Tuning a nanobody against a Pseudomonas DUF2024 protein

The starting design is a 126-residue nanobody (VHH), modelled against a surface made mostly of beta strands on its target, a DUF2024 domain-containing protein from Pseudomonas.

Target sequence: MTLKVYDTHVRTQDGRYLHFDVLIDRNDQAFAQACARRFLAEQGIEDQDIILNDCRFCHVEPGNPAVDEAIARQGFFVLKLQGCEA

Starting nanobody: EVQLVESGGGLVQPGGSLRLSCAASGFEDWNPKMYWVRQAPGKGLEWVATIYPDKDFTYYVDSVKGRFTISRDNAKKSLYLQMNSLRAEDTAVYYCARINLGLINGGGFSEGHLYRGQGTLVTVSS

The two are predicted to dock like this:
Amino acid sequence: MTLKVYDTHVRTQDGRYLHFDVLIDRNDQAFAQACARRFLAEQGIEDQDIILNDCRFCHVEPGNPAVDEAIARQGFFVLKLQGCEA
Amino acid sequence: EVQLVESGGGLVQPGGSLRLSCAASGFEDWNPKMYWVRQAPGKGLEWVATIYPDKDFTYYVDSVKGRFTISRDNAKKSLYLQMNSLRAEDTAVYYCARINLGLINGGGFSEGHLYRGQGTLVTVSS
């Protein structure tokens, strides 16, 4: 599987900064942004709390079994890089 | 075998400049976004800068915006960090890095999910 990496940077009104990648199996910006928004909701961040949401295609990576399984199960995988809660 | 090797660190006075370099070897491609991260004494890893493979997009932590410039030379598989107007707070070991997708268990830059080298020490002191 060839993974499409969408680099995502988020700033919130209360001063949080989140950096994470959305990994999907297709070139689909709108879907990647929807996945990012879903992840942010799970982090307790709603649209009205966000002052910057920069989600951009960056590059491709070869797949691996765990990421491929998550994409098969839920359609995307989030790689937490900075500022994200477990 | 893959390697990232940082260089260019040293002792510099506040307000000074340094240029860090990173040489990559053993990678078959040079497509991924690359990072500079740093670790101040007694602290965790802090993300400093990101650059995309096509070089059009860069991101910086707020504390270095306007002072640091990340760049890359894809033909030489090299990454650079130009650091100007250095402050004591910039004292750290600096690493170039790329994400290791084989480490799935979440976490951030502080959790070692990176291919990175040994680092290069930058000390900013009067």

Every structure and outcome here is a computer prediction, with binding judged by a model's score and never measured. Residues are numbered sequentially along each chain, so the nanobody's numbers follow no antibody scheme.

All three binding loops take part. In CDR1, K33 forms salt bridges with the target's D7 and D21. In CDR2, Y52, P53, F57 and Y59 cover a patch that includes the target's H9, R56 and C58. In CDR3, R98 pairs with the target's E61, while I99, L101, I104 and F109 meet hydrophobic target residues such as L23, F77, L79 and L81. The framework adds W47, against the target's Y17 and Q82, and D62, which pairs with the target's R11. Each step makes one substitution in the current lead, the best design so far.

The first step is F57E, in CDR2, where the nanobody's phenylalanine rests against the target's R56. The variant ranks worse than the starting design, and the model cannot place it on the target with confidence. Glutamate beside arginine looks like an easy salt bridge, but an aromatic ring can lie along an arginine side chain, and that broad contact may be worth more here than a charge pair.

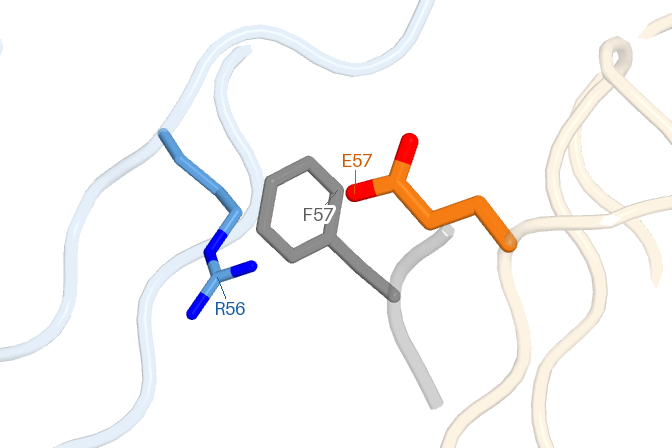
The F57E substitution, with the old side chain in gray, the new one in orange and the target's R56 in blue. In every panel, a dashed line is a polar contact in that particular model; the description keeps to bonds found in a majority of the models.

Next comes Y59D. This CDR2 tyrosine lies against the target's H9 and D54 and hydrogen bonds to D54 and R56. Predicted affinity decreases. No reliable pose emerges, so the reason has to be inferred from the old contacts: aspartate is much shorter than tyrosine, and it brings a negative charge toward the target's acidic D54.

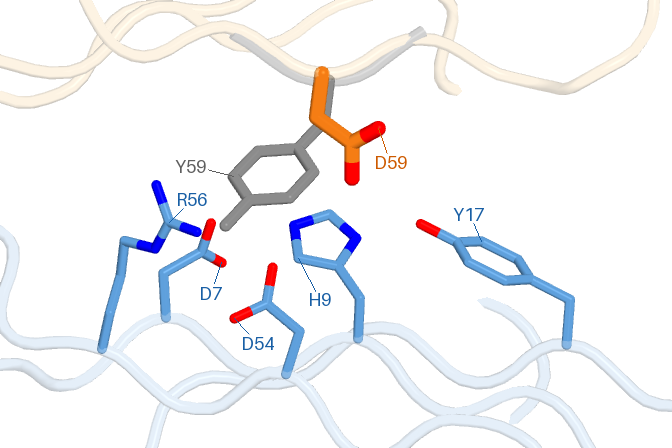
Y59D on the nanobody, shown with the target's D7, H9, Y17, D54 and R56.

Y59F changes the same tyrosine, keeping the ring that meets the target's H9 and removing the hydroxyl, its side chain's means of bonding to the target's D54 and R56. The substitution is predicted to be harmful, and the variant's placement is uncertain. With only one oxygen atom separating the two residues, the hydroxyl's hydrogen bonds are the likely loss.

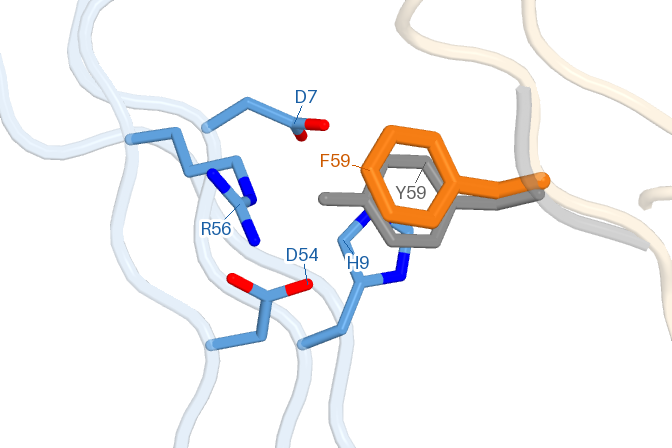
Y59F overlaid on the earlier design's pose, with the target's D7, H9, D54 and R56.

In CDR1, K33N replaces the lysine that bridges the target's D7 and D21 and also touches its C58 and H59. This design is inferior by the score, with no trustworthy model of the complex. Asparagine is polar but short and neutral, so it probably cannot stand in for a positive charge reaching between two aspartates.

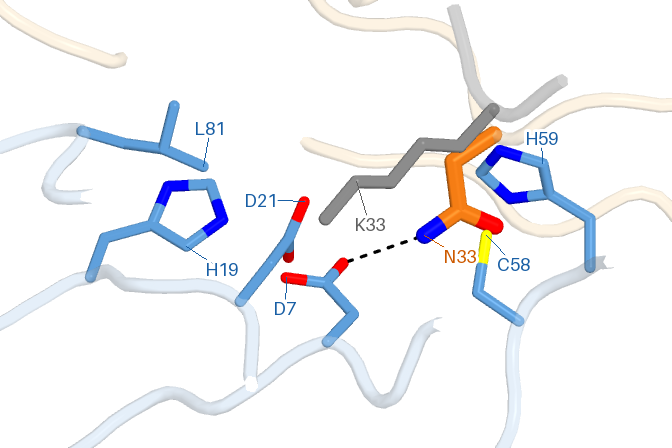
K33N among the target's D7, H19, D21, C58, H59 and L81.

P53I exchanges the CDR2 proline that sits against the target's C58 and H59 for a larger, branched hydrophobic residue. It ranks worse, and its contacts cannot be read with confidence. Proline restricts the backbone as well as filling space, so the substitution may disturb the shape of the loop.

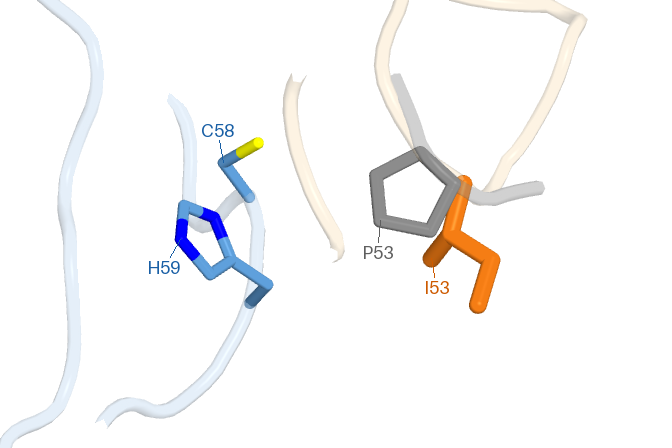
P53I superimposed on the earlier design's pose, beside the target's C58 and H59.

With K33Y, an aromatic ring and a hydroxyl take the place of the lysine that pairs with the target's D7 and D21. Predicted affinity falls relative to the starting design. The model settles on no dependable arrangement. Tyrosine has length and can donate a hydrogen bond, but these seem insufficient without the charge.

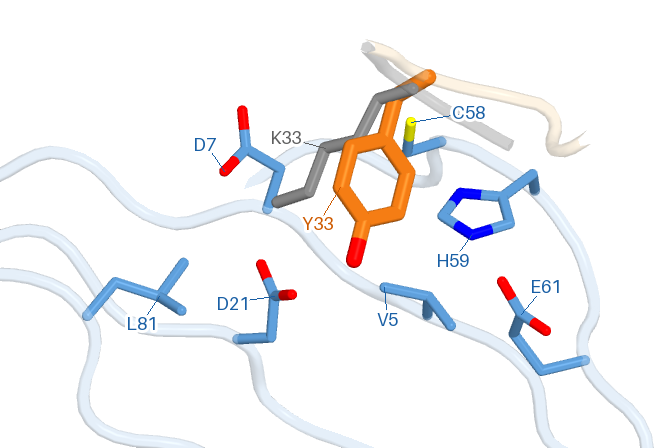
K33Y laid onto the earlier design's pose, with target residues including D7, D21, C58 and H59.

K33F puts a wholly nonpolar ring at that position, where lysine touches the target's C58 and H59 alongside the two aspartates. The result is a worse ranking, again without a clear binding pose. All three replacements remove the positive charge, which makes the lost salt bridges the simplest shared explanation.

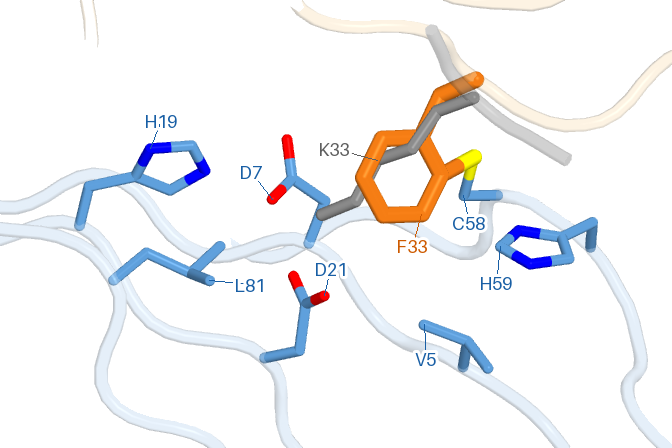
K33F with nearby target residues, including D7, H19, D21, C58 and H59.

The next step, G102L, is in CDR3, at a glycine that only grazes the target's N64. It is predicted to be harmless, ranking about the same, and the starting design remains the current lead. The leucine finds no consistent partner, and the nanobody's I99 loses its contact with the target's L81. The position appears to have room for a side chain but little for a leucine to engage.

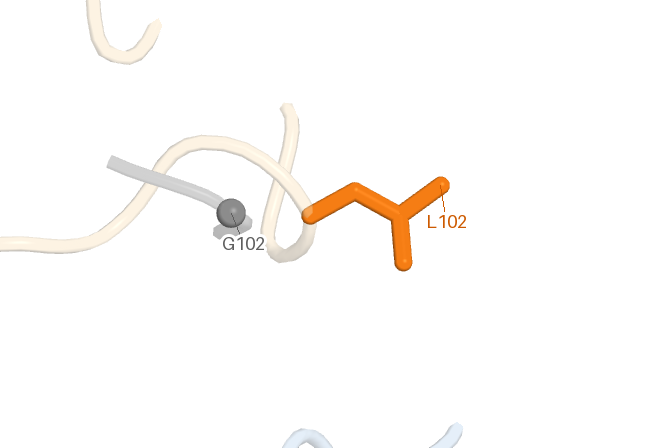
G102L in the nanobody, with no target residue close enough to be drawn.

One position earlier, L101H replaces a leucine that nestles against the target's L23 and E61 and makes a backbone hydrogen bond to its N64. By the score, the histidine variant is inferior, and the model is unsure how it docks. A plausible reading is that the compact, polar ring gives up hydrophobic contact without reaching a partner that would compensate.

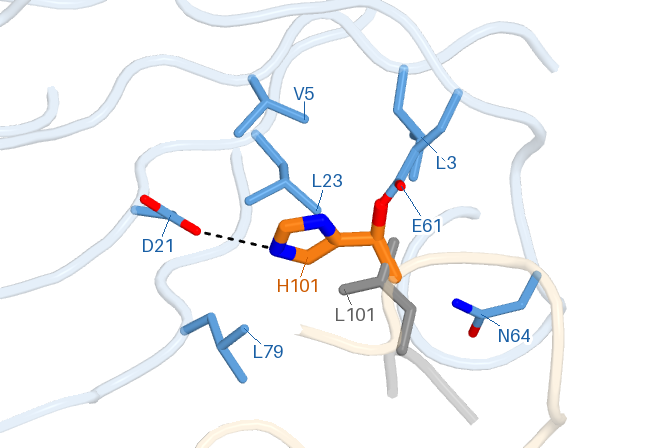
L101H and surrounding target residues, including V5, D21, L23, E61, N64 and L79.

R98G removes the CDR3 arginine side chain that forms a salt bridge with the target's E61. The change is predicted to be harmful and leaves no reliable pose to inspect. Losing the charge pair is one likely cost. Glycine may also loosen the base of the loop, and this step cannot separate the two effects.

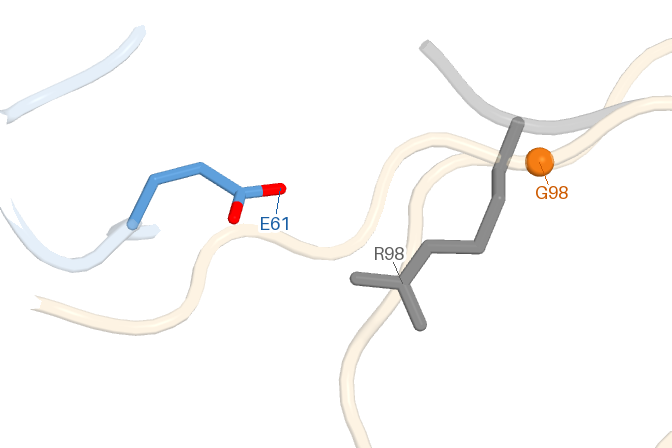
R98G placed on the earlier design's pose, opposite the target's E61.

Back in CDR1, P32H replaces a proline that makes only glancing contact with the target's H59 and E61. Predicted affinity increases, and this variant becomes the current lead. The new histidine packs against the target's H59, so the gain may come from turning a marginal touch into a fuller contact. Freeing the backbone from proline could also contribute. P32H is carried forward.

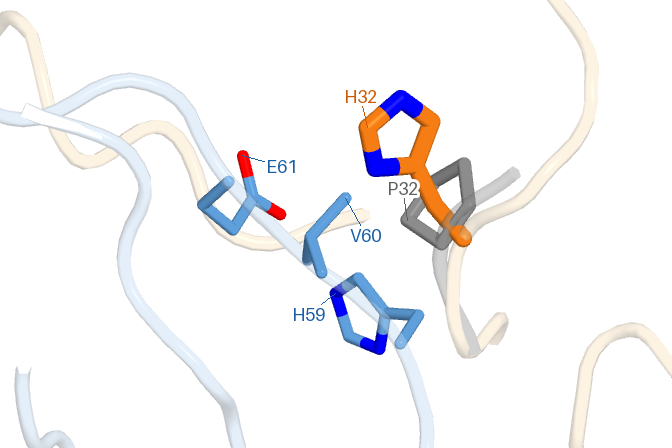
P32H beside the target's H59, V60 and E61.

On that background, Y52A trims a CDR2 tyrosine that hydrogen bonds to the target's D7 and lies across its D7, R56 and C58. The ranking is essentially unchanged, and the current lead keeps its tyrosine. Alanine makes no lasting contact with the target, but the nanobody's W47 gains a hydrogen bond to the backbone of the target's L81. That may offset the loss, or the tyrosine may contribute less than its contacts suggest.

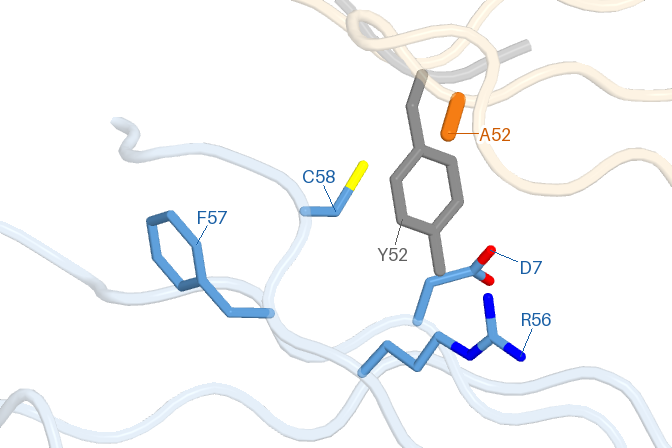
Y52A with the target's D7, R56, F57 and C58.

Y59N revisits the nanobody's Y59, which in the current lead touches the target's H9 and hydrogen bonds to its R56. The variant ranks worse. Asparagine still touches the target's H9 and even hydrogen bonds to it, but the link to R56 is gone. Together with the aspartate and phenylalanine results, this suggests that the position needs both the reach of tyrosine's ring and the hydroxyl at its tip.

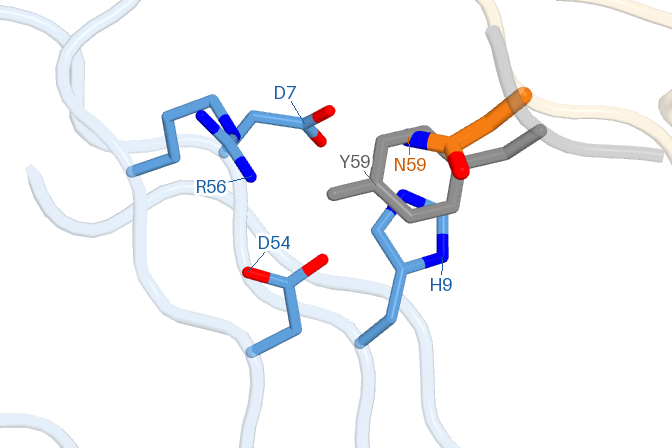
Y59N facing the target's D7, H9, D54 and R56.

P53A puts a small side chain in place of the proline that meets the target's C58 and H59. Predicted affinity decreases sharply, and the model finds no convincing pose. Since both isoleucine and alanine do poorly here, excess bulk alone is an unlikely explanation. Proline's particular shape, or its hold on the CDR2 backbone, probably matters.

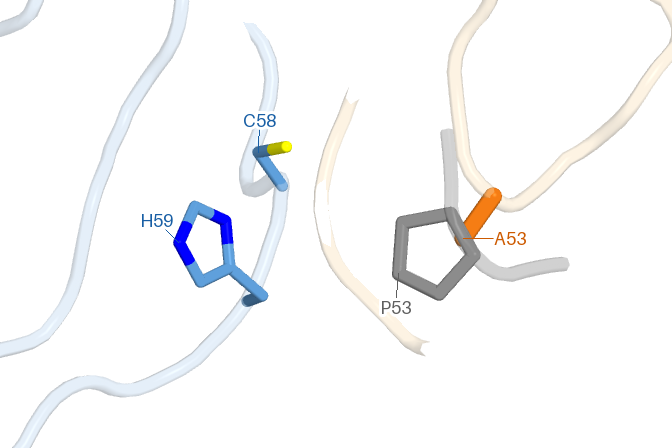
P53A next to the target's C58 and H59.

L101Y returns to the CDR3 leucine that contacts the target's L23 and E61, with a backbone hydrogen bond to its N64. The variant is far superior by the score and becomes the current lead, now carrying both P32H and L101Y. Tyrosine keeps those interactions, extends its packing to the target's V5, H59 and L79, and hydrogen bonds to the target's D21. Elsewhere, the nanobody's Y35 gains a hydrogen bond to the target's H19, while its K33 stops packing against the target's D7 but retains the salt bridge.

The likely reason is a match to mixed chemistry: the ring covers hydrophobic surface while the hydroxyl reaches an aspartate. Histidine, shorter and more polar, presumably cannot do both jobs.

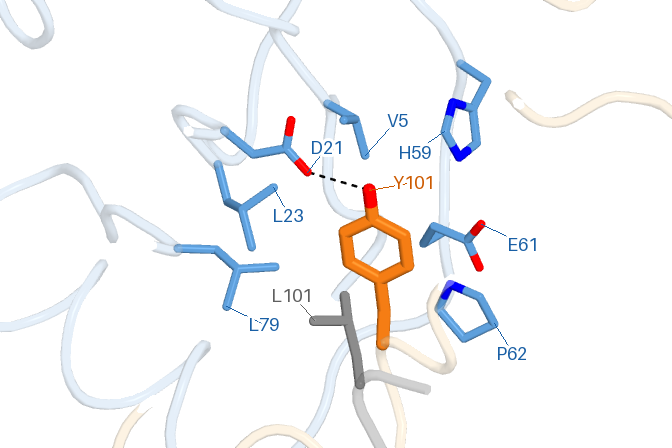
L101Y amid target residues including V5, D21, L23, H59, E61 and L79.

T50F places a phenyl ring in CDR2, where threonine just brushes the target's H9 and H19. It is predicted to be strongly harmful and is not kept. The ring does pack against the target's D7, H9 and H19, and the nanobody's H32 gains a hydrogen bond to the target's E61. However, the nanobody's K33 loses contact with the target's H59, and its Y59 loses both packing and hydrogen bonding to the target's D54. A bulky nonpolar group in this polar patch probably displaces neighbours whose interactions are worth more.

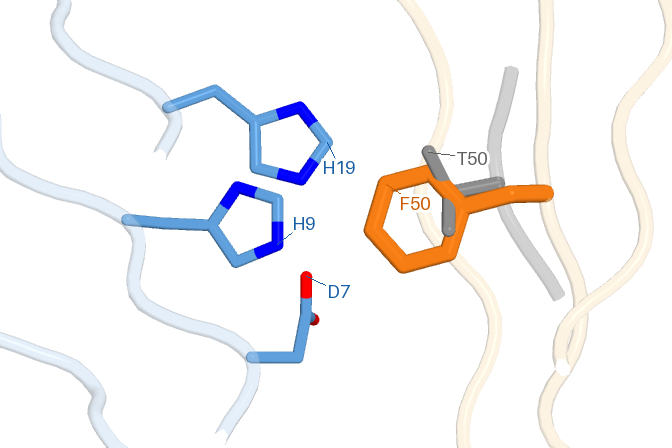
T50F with the target's D7, H9 and H19.

The best design overall is the starting nanobody with P32H and L101Y. It ranks far better than the start, and its interface is predicted with confidence.

Final nanobody: EVQLVESGGGLVQPGGSLRLSCAASGFEDWNHKMYWVRQAPGKGLEWVATIYPDKDFTYYVDSVKGRFTISRDNAKKSLYLQMNSLRAEDTAVYYCARINYGLINGGGFSEGHLYRGQGTLVTVSS

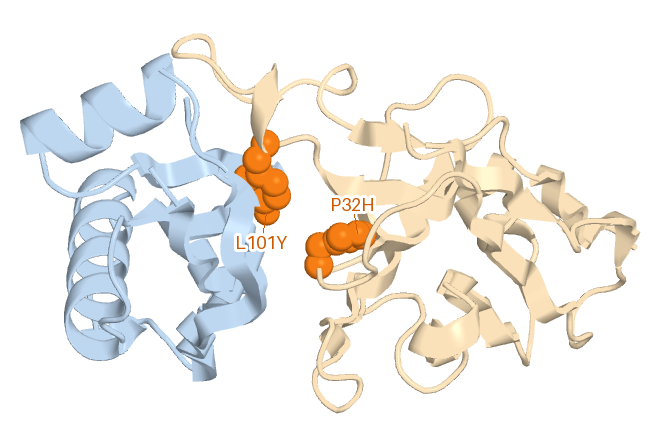
The whole final complex, with the target in pale blue, the nanobody in pale orange and the side chains from P32H and L101Y as orange spheres.

For this target, the predictions favor a binder that meets the acidic residues on the strands while covering the hydrophobic surface beside them. Tyrosine at nanobody position 101 does both, packing among the target's V5, L23 and L79 and bonding to its D21. Positive side chains are favored at binder positions 33 and 98, with lysine facing the target's D7 and D21 and arginine facing its E61. Histidine is preferred to proline at position 32, against the target's H59.

In CDR2, the predictions favor phenylalanine over glutamate at 57, a complete tyrosine at 59 and proline at 53. That proline is not among the final design's main contacts, which would fit a role in shaping the loop. Binder positions 52 and 102 look more forgiving, though each was tested with only one substitution. The changes to avoid are removing either positive charge, placing acids at 57 or 59, replacing P53, using histidine at 101 and crowding position 50 with a large ring.